User: The target is PqqD, pyrroloquinoline quinone biosynthesis protein D from Hyphomicrobiales: MGSITKDTVLAFGPAATVQPVGDGVVVLLTDSGQLFTGNATAEAVLRLVDGRRRVADIGAGLCDEFEVELDDAIGDTLGVAAELVEERILVVVG

The starting design is a 92-residue minibinder: SLEGLSEEEKEKLRNKIFSELFISIVQEMKKLRDNLAENFDEKVEKIVEEKEKELEKYPVFSKEDKKRVKRIFRNFKEIFKEMYKKKKAAAQ

Structure prediction before any mutation:
Amino acid sequence: MGSITKDTVLAFGPAATVQPVGDGVVVLLTDSGQLFTGNATAEAVLRLVDGRRRVADIGAGLCDEFEVELDDAIGDTLGVAAELVEERILVVVG
Amino acid sequence: SLEGLSEEEKEKLRNKIFSELFISIVQEMKKLRDNLAENFDEKVEKIVEEKEKELEKYPVFSKEDKKRVKRIFRNFKEIFKEMYKKKKAAAQ
């Protein structure tokens, strides 16, 4: 599990290369050659990751962009982050 | 044609065309790399060249848009060349 919480800080994994595509995103893992496609939420989360922001901070950014309640945005961010960490696109820093 | 399209509709069209071209390029290069294809560099150069020619046919892209898109294609071509070298070295 490596529990991800609203206080977790995320950074890009060393192999992740990100390219926005339409509303969503493509991520290439340059070590394995694995290709991931994501929706608009995933794109926005990835755009806000900087190795210093907590999940809660990213969620606040989603609120500003998508006009959703903060708690819903944090929940969405937690879900997306868990998937991206499992795929090694993101890593937990703190 | 561009006639009758709003700026918003033009943007959606640009995004759609870019998505199709970019995903095609990346999938083709991934396939070549995964198979350790012979003449990899020449093949990925040709893939990118063909998609750049296709991009030129779309007037919905400005000159600056086309320049930016071509830079993205060429950047990923160089990424895949490096990925190929590493995979080939690991296979020996």

How does it sit on the target?

Model: Every structure and change in binding here comes from computation, not measurement. The binder lays helices 1 and 3 across the target's strands and adjoining loops. On helix 1, N15, F18, F22 and V26 together cover target Q19, V21, G22, V26 and L35, while binder S19 and R33 hydrogen-bond to the backbone of target G22 and S32, respectively. On helix 3, I72, F76, F80 and M83 cover target T17, Q19, L28 and T30.

User: What do the binder mutations I23L and R68E do?

Model: I23, on helix 1, grazes target V26, and R68, on helix 3, has no lasting target contact. This variant is predicted to improve binding and becomes the incumbent, the design that subsequent mutations build on. L23 still only grazes target V26 and E68 makes no stable contact, so the contacts leave the gain unexplained.

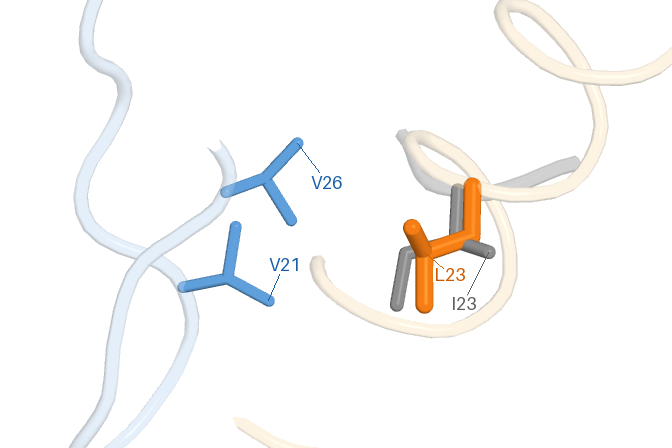
I23L beside target V21 and V26, with the old side chain gray, the new one orange and target residues blue. Dashes in these pictures mark polar contacts in a single prediction; only those that persist from model to model count as bonds in the text.

User: What about K30H with I79M?

Model: In the incumbent, K30 on helix 1 hydrogen-bonds to the backbone of target G33 and rests against target L35. I79, on helix 3, brushes target T17, L28 and T30. Predicted binding is greatly reduced, and the binder has no reliable placement. Histidine may lack lysine's reach, though either mutation could be responsible.

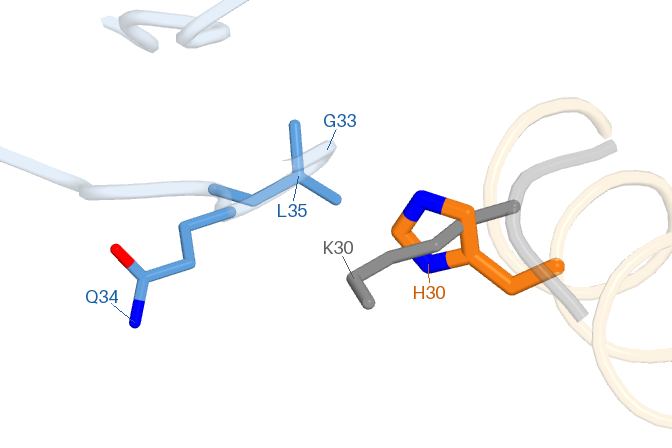
K30H, overlaid on the earlier design's pose, near target G33, Q34 and L35.

User: And L23A with F80Y?

Model: Binder L23 lightly touches target V26, while F80 lies against target L28. The variant is predicted to bind far worse, with no dependable pose. Alanine removes nonpolar bulk, and tyrosine may bring a hydroxyl against the target's leucine without a hydrogen-bond partner.

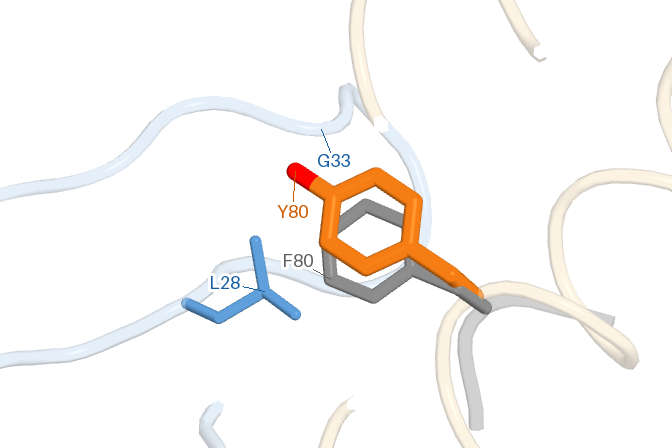
F80Y with target L28 and G33.

User: How does N15F with M83F fare?

Model: Binder N15 sits against target G22, and M83 against target L28 and T30. The pair is predicted to weaken binding sharply, leaving the bound arrangement uncertain. A rigid ring may not fit where flexible methionine meets the target's loop, but its effect cannot be separated from that of N15F.

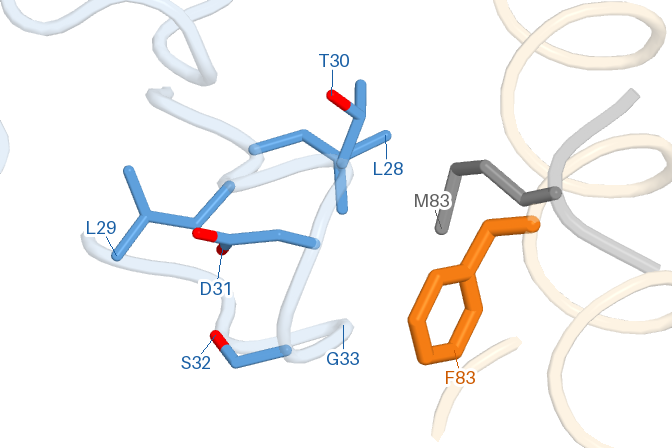
M83F beside the target stretch from L28 to G33.

User: What happens with F22L and I72M?

Model: Binder F22 spans target Q19, V21 and V26, and I72 also meets target Q19. Predicted binding is much reduced, and no trustworthy pose emerges. Both replacements remain hydrophobic, which suggests that this patch needs a particular size and shape as well as a nonpolar partner.

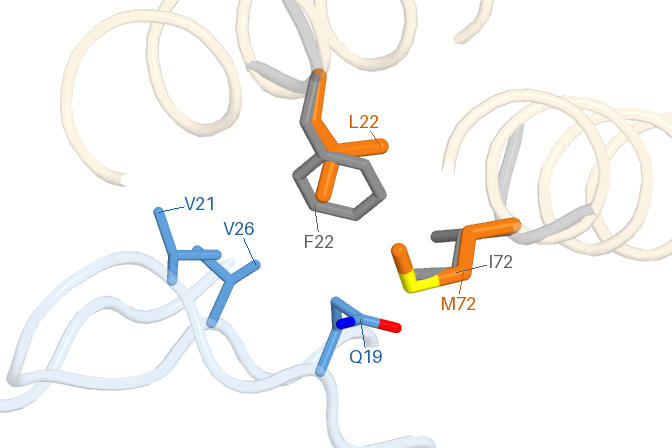
F22L and I72M, overlaid on the earlier design's pose, with target Q19, V21 and V26.

User: What of K46E with F76L?

Model: K46, on binder helix 2, has no regular target contact, whereas F76 covers target T17, Q19 and L28. These mutations are predicted to impair binding severely, with no clear placement. Losing the broad aromatic face is the likelier cause, although the charge reversal could contribute.

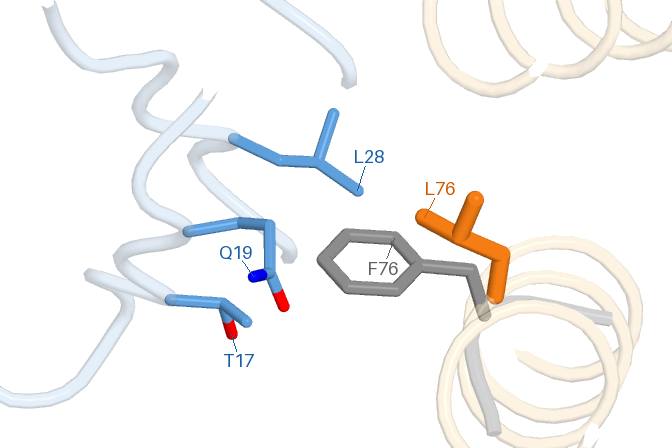
F76L with target T17, Q19 and L28.

User: How about Q27L with R33Y?

Model: On helix 1, Q27 skims target L35 and R33 hydrogen-bonds to the backbone of target S32. The variant is predicted to bind better and becomes the incumbent. L27 still skims target L35, while Y33 lies against target G33. Binder L23 gains contact with target V21, although F18 loses it and N15 eases off target G22. Glycine leaves backbone exposed, which may suit a flat ring, but neither mutation can take sole credit.

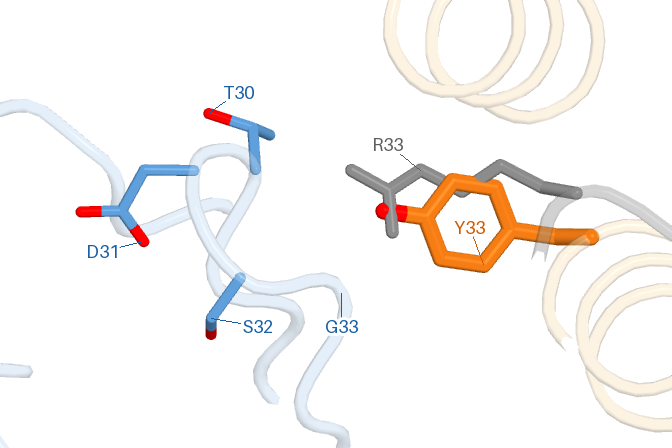
R33Y beside target T30, D31, S32 and G33.

User: What do S19F and I72S do?

Model: Binder S19 hydrogen-bonds to the backbone of target G22, and I72 leans on target Q19. Predicted binding is reduced. F19 reaches target V21 and T37, while S72 hardly meets target Q19. Binder N15 now contacts target G22 and D23, hydrogen-bonding to the latter, but L23 loses target V21. The added contacts apparently fail to repay the loss of serine's hydrogen bond and isoleucine's bulk.

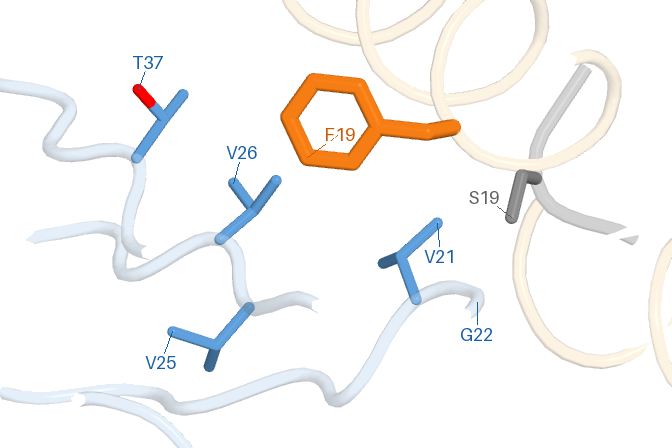
S19F with target V21, G22, V25, V26 and T37.

User: And F18T with I72T?

Model: Binder F18 and I72 both press against target Q19. This pair is predicted to weaken binding. T72 keeps that contact, but T18 has no persistent partner on the target. Threonine is probably too short to replace the ring at 18, though added polarity at 72 may also cost something.

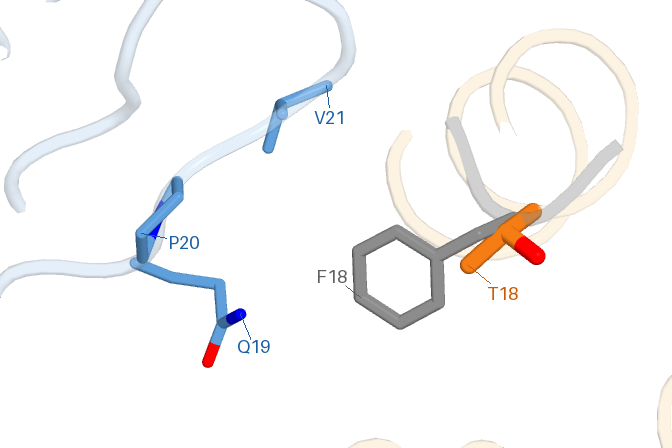
F18T near target Q19, P20 and V21.

User: What if those positions take F18K and I72V?

Model: These replace the same two neighbors of target Q19. The variant is predicted to bind much worse and cannot be placed with confidence. A flexible, charged lysine may be a poor substitute for a ring, and valine offers less reach than isoleucine.

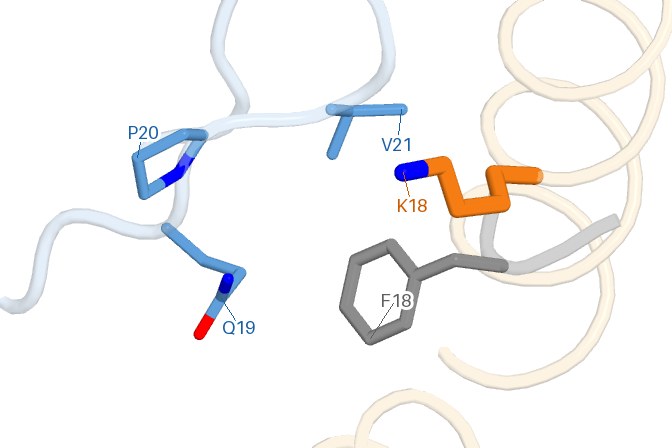
F18K near target Q19, P20 and V21.

User: How does K30L with I79V compare?

Model: Binder K30 bonds to the backbone of target G33 and contacts target L35, while I79 brushes target T17, L28 and T30. Predicted binding is strongly reduced. L30 rests on target G33 and L35, but its side chain cannot hydrogen-bond, and V79 brushes only target L28 and T30. Binder L23 also loses target V21, and Y33 loses target G33. Lysine's hydrogen bond may help hold helix 1 in position.

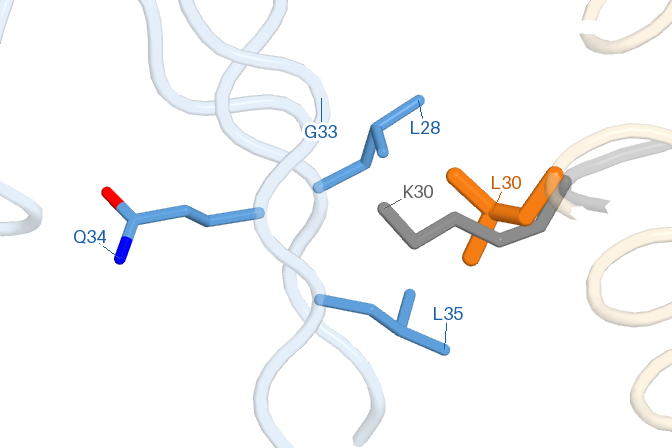
K30L with target L28, G33, Q34 and L35.

User: What about K30S with I72H?

Model: Binder K30 engages target G33 and L35, and I72 meets target Q19. The combination is predicted to impair binding greatly, without a credible pose. Serine can hydrogen-bond but is probably too short to stand in for lysine, and histidine changes both shape and polarity at 72.

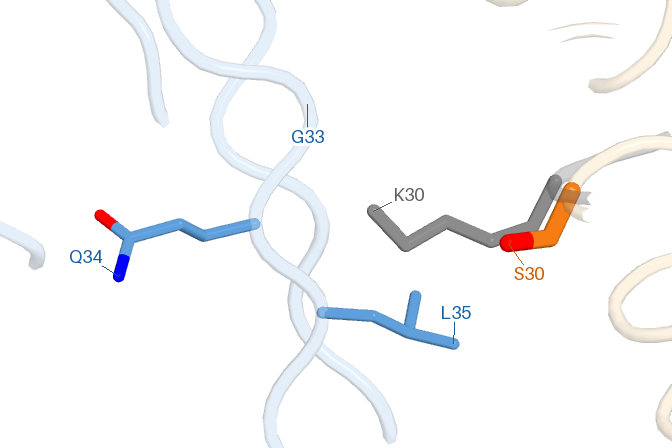
K30S, overlaid on the earlier design's pose, near target G33, Q34 and L35.

User: And F80I with M83H?

Model: Binder F80 and M83 share target L28, with M83 also reaching target T30. This variant is predicted to bind far worse, and its placement is unresolved. A smaller, branched isoleucine and a polar histidine plausibly break up the nonpolar cover over the target's leucine.

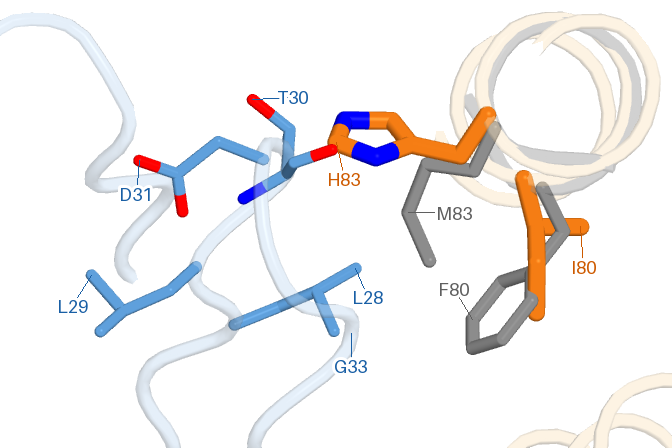
M83H and F80I, overlaid on the earlier design's pose, with target L28 to D31 and G33.

User: What happens when F76L and M83F come together?

Model: Binder F76 lies across target T17, Q19 and L28, and M83 across target L28 and T30. Predicted binding is heavily reduced, with no reliable pose. Each mutation has now accompanied a large loss twice, though never alone. A ring at 83 does not appear to compensate for removing one at 76.

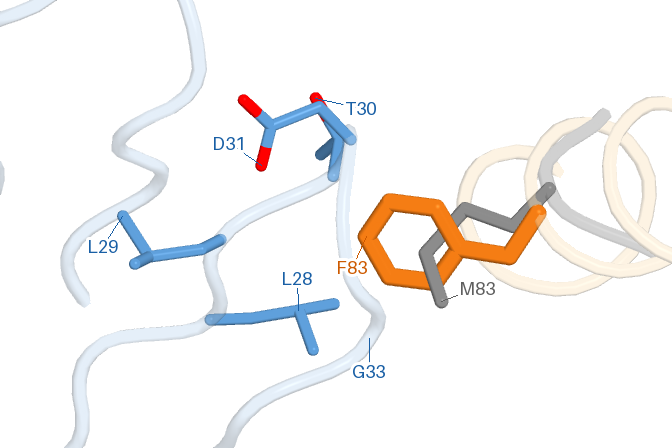
M83F, overlaid on the earlier design's pose, with target L28 to D31 and G33.

User: How about F76M with F80N?

Model: Both binder rings contact target L28, and F76 extends to target T17 and Q19. Replacing them is predicted to weaken binding drastically, and no convincing arrangement appears. Methionine lacks a flat face and asparagine is small and polar, so helix 3 probably loses much of its packing surface.

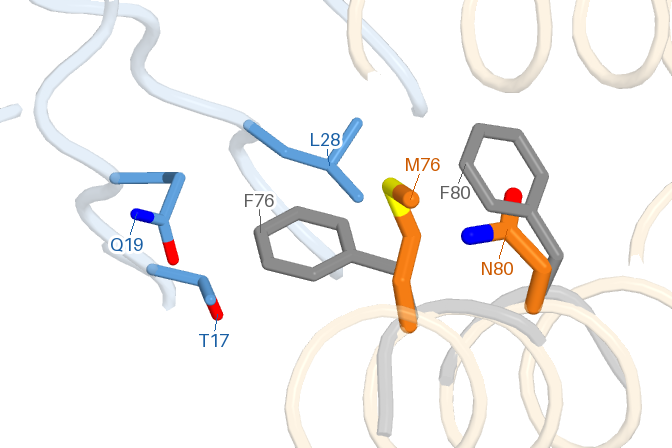
F76M and F80N, overlaid on the earlier design's pose, with target T17, Q19 and L28.

User: What do S19I and F22S do?

Model: Binder S19 bonds to the backbone of target G22, while F22 covers target Q19, V21 and V26. The variant is predicted to bind much worse, with its pose in doubt. Isoleucine has no hydroxyl for that bond, and serine at 22 would likely leave the target's two valines poorly covered.

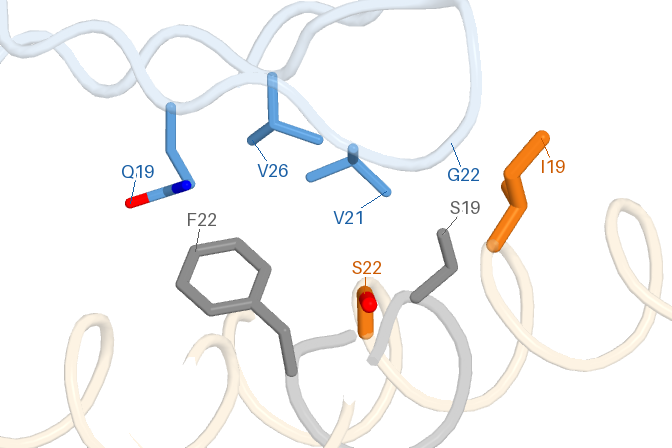
F22S and S19I with target Q19, V21, G22 and V26.

User: And N15Y with F22Y?

Model: In the incumbent, N15 only grazes target G22, and F22 rests on target Q19, V21 and V26. Predicted binding is sharply reduced. Y15 contacts target P20, V21 and G22, hydrogen-bonding to the backbone of the last two, and binder S19 gains target V21. However, Y22 loses target V26, and binder F76 loses target T17 and Q19. The hydroxyl at 22 may disturb central packing more than the new edge contacts can offset.

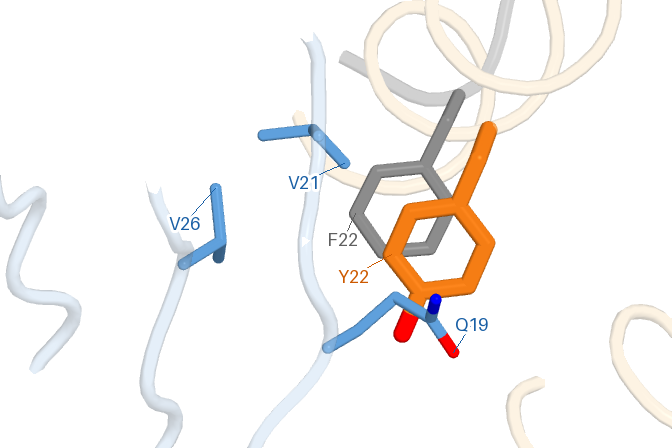
F22Y with target Q19, V21 and V26.

User: What about F76H with I79Y?

Model: Binder F76 covers target T17, Q19 and L28, while I79 just reaches target T17, L28 and T30. The pair is predicted to impair binding severely, and the binder's position is uncertain. Histidine keeps a ring but is smaller and more polar, and tyrosine may crowd the neighboring space.

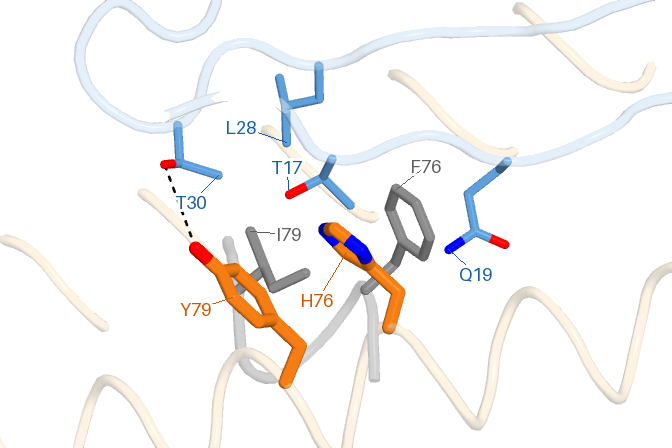
F76H and I79Y with target T17, Q19, L28 and T30.

User: Which design comes out best overall?

Model: It is the incumbent carrying I23L, Q27L, R33Y and R68E, which is predicted to bind far better than the starting design and has a confidently modelled interface. Its sequence is: SLEGLSEEEKEKLRNKIFSELFLSIVLEMKKLYDNLAENFDEKVEKIVEEKEKELEKYPVFSKEDKKEVKRIFRNFKEIFKEMYKKKKAAAQ

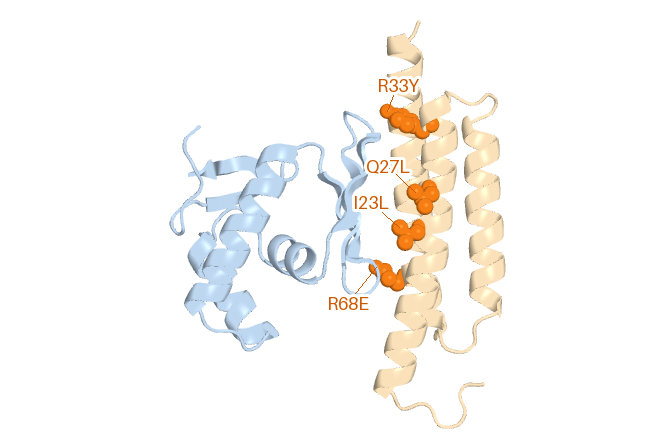
The whole final complex, with the target pale blue, the binder pale orange and side chains that differ from the start as orange spheres.

User: What does this target want from a binder?

Model: The predictions favor a nonpolar, aromatic center over the target's strands. Binder F22 covers target Q19, V21 and V26, and F76 covers target T17, Q19 and L28. Binder F18 and I72 add hydrophobic bulk around target Q19, while F80 and flexible M83 enclose target L28. The binder's aliphatic L23 and V26 meet target V21 and L35, respectively.

At the loops, they favor side chains that hydrogen-bond to backbone: a small serine at binder 19 for target G22, and a long lysine at binder 30 for target G33. Tyrosine at binder 33, lying against that same glycine, is favored together with leucine at 27.

Because the mutations come in pairs, these individual preferences are inferences. Still, the predictions argue against shrinking the phenylalanines or making them more polar, putting rings at 83, and trading the hydrogen bonds at 19 and 30 for hydrophobic bulk. They favor preserving the central packing over adding contacts at its edge.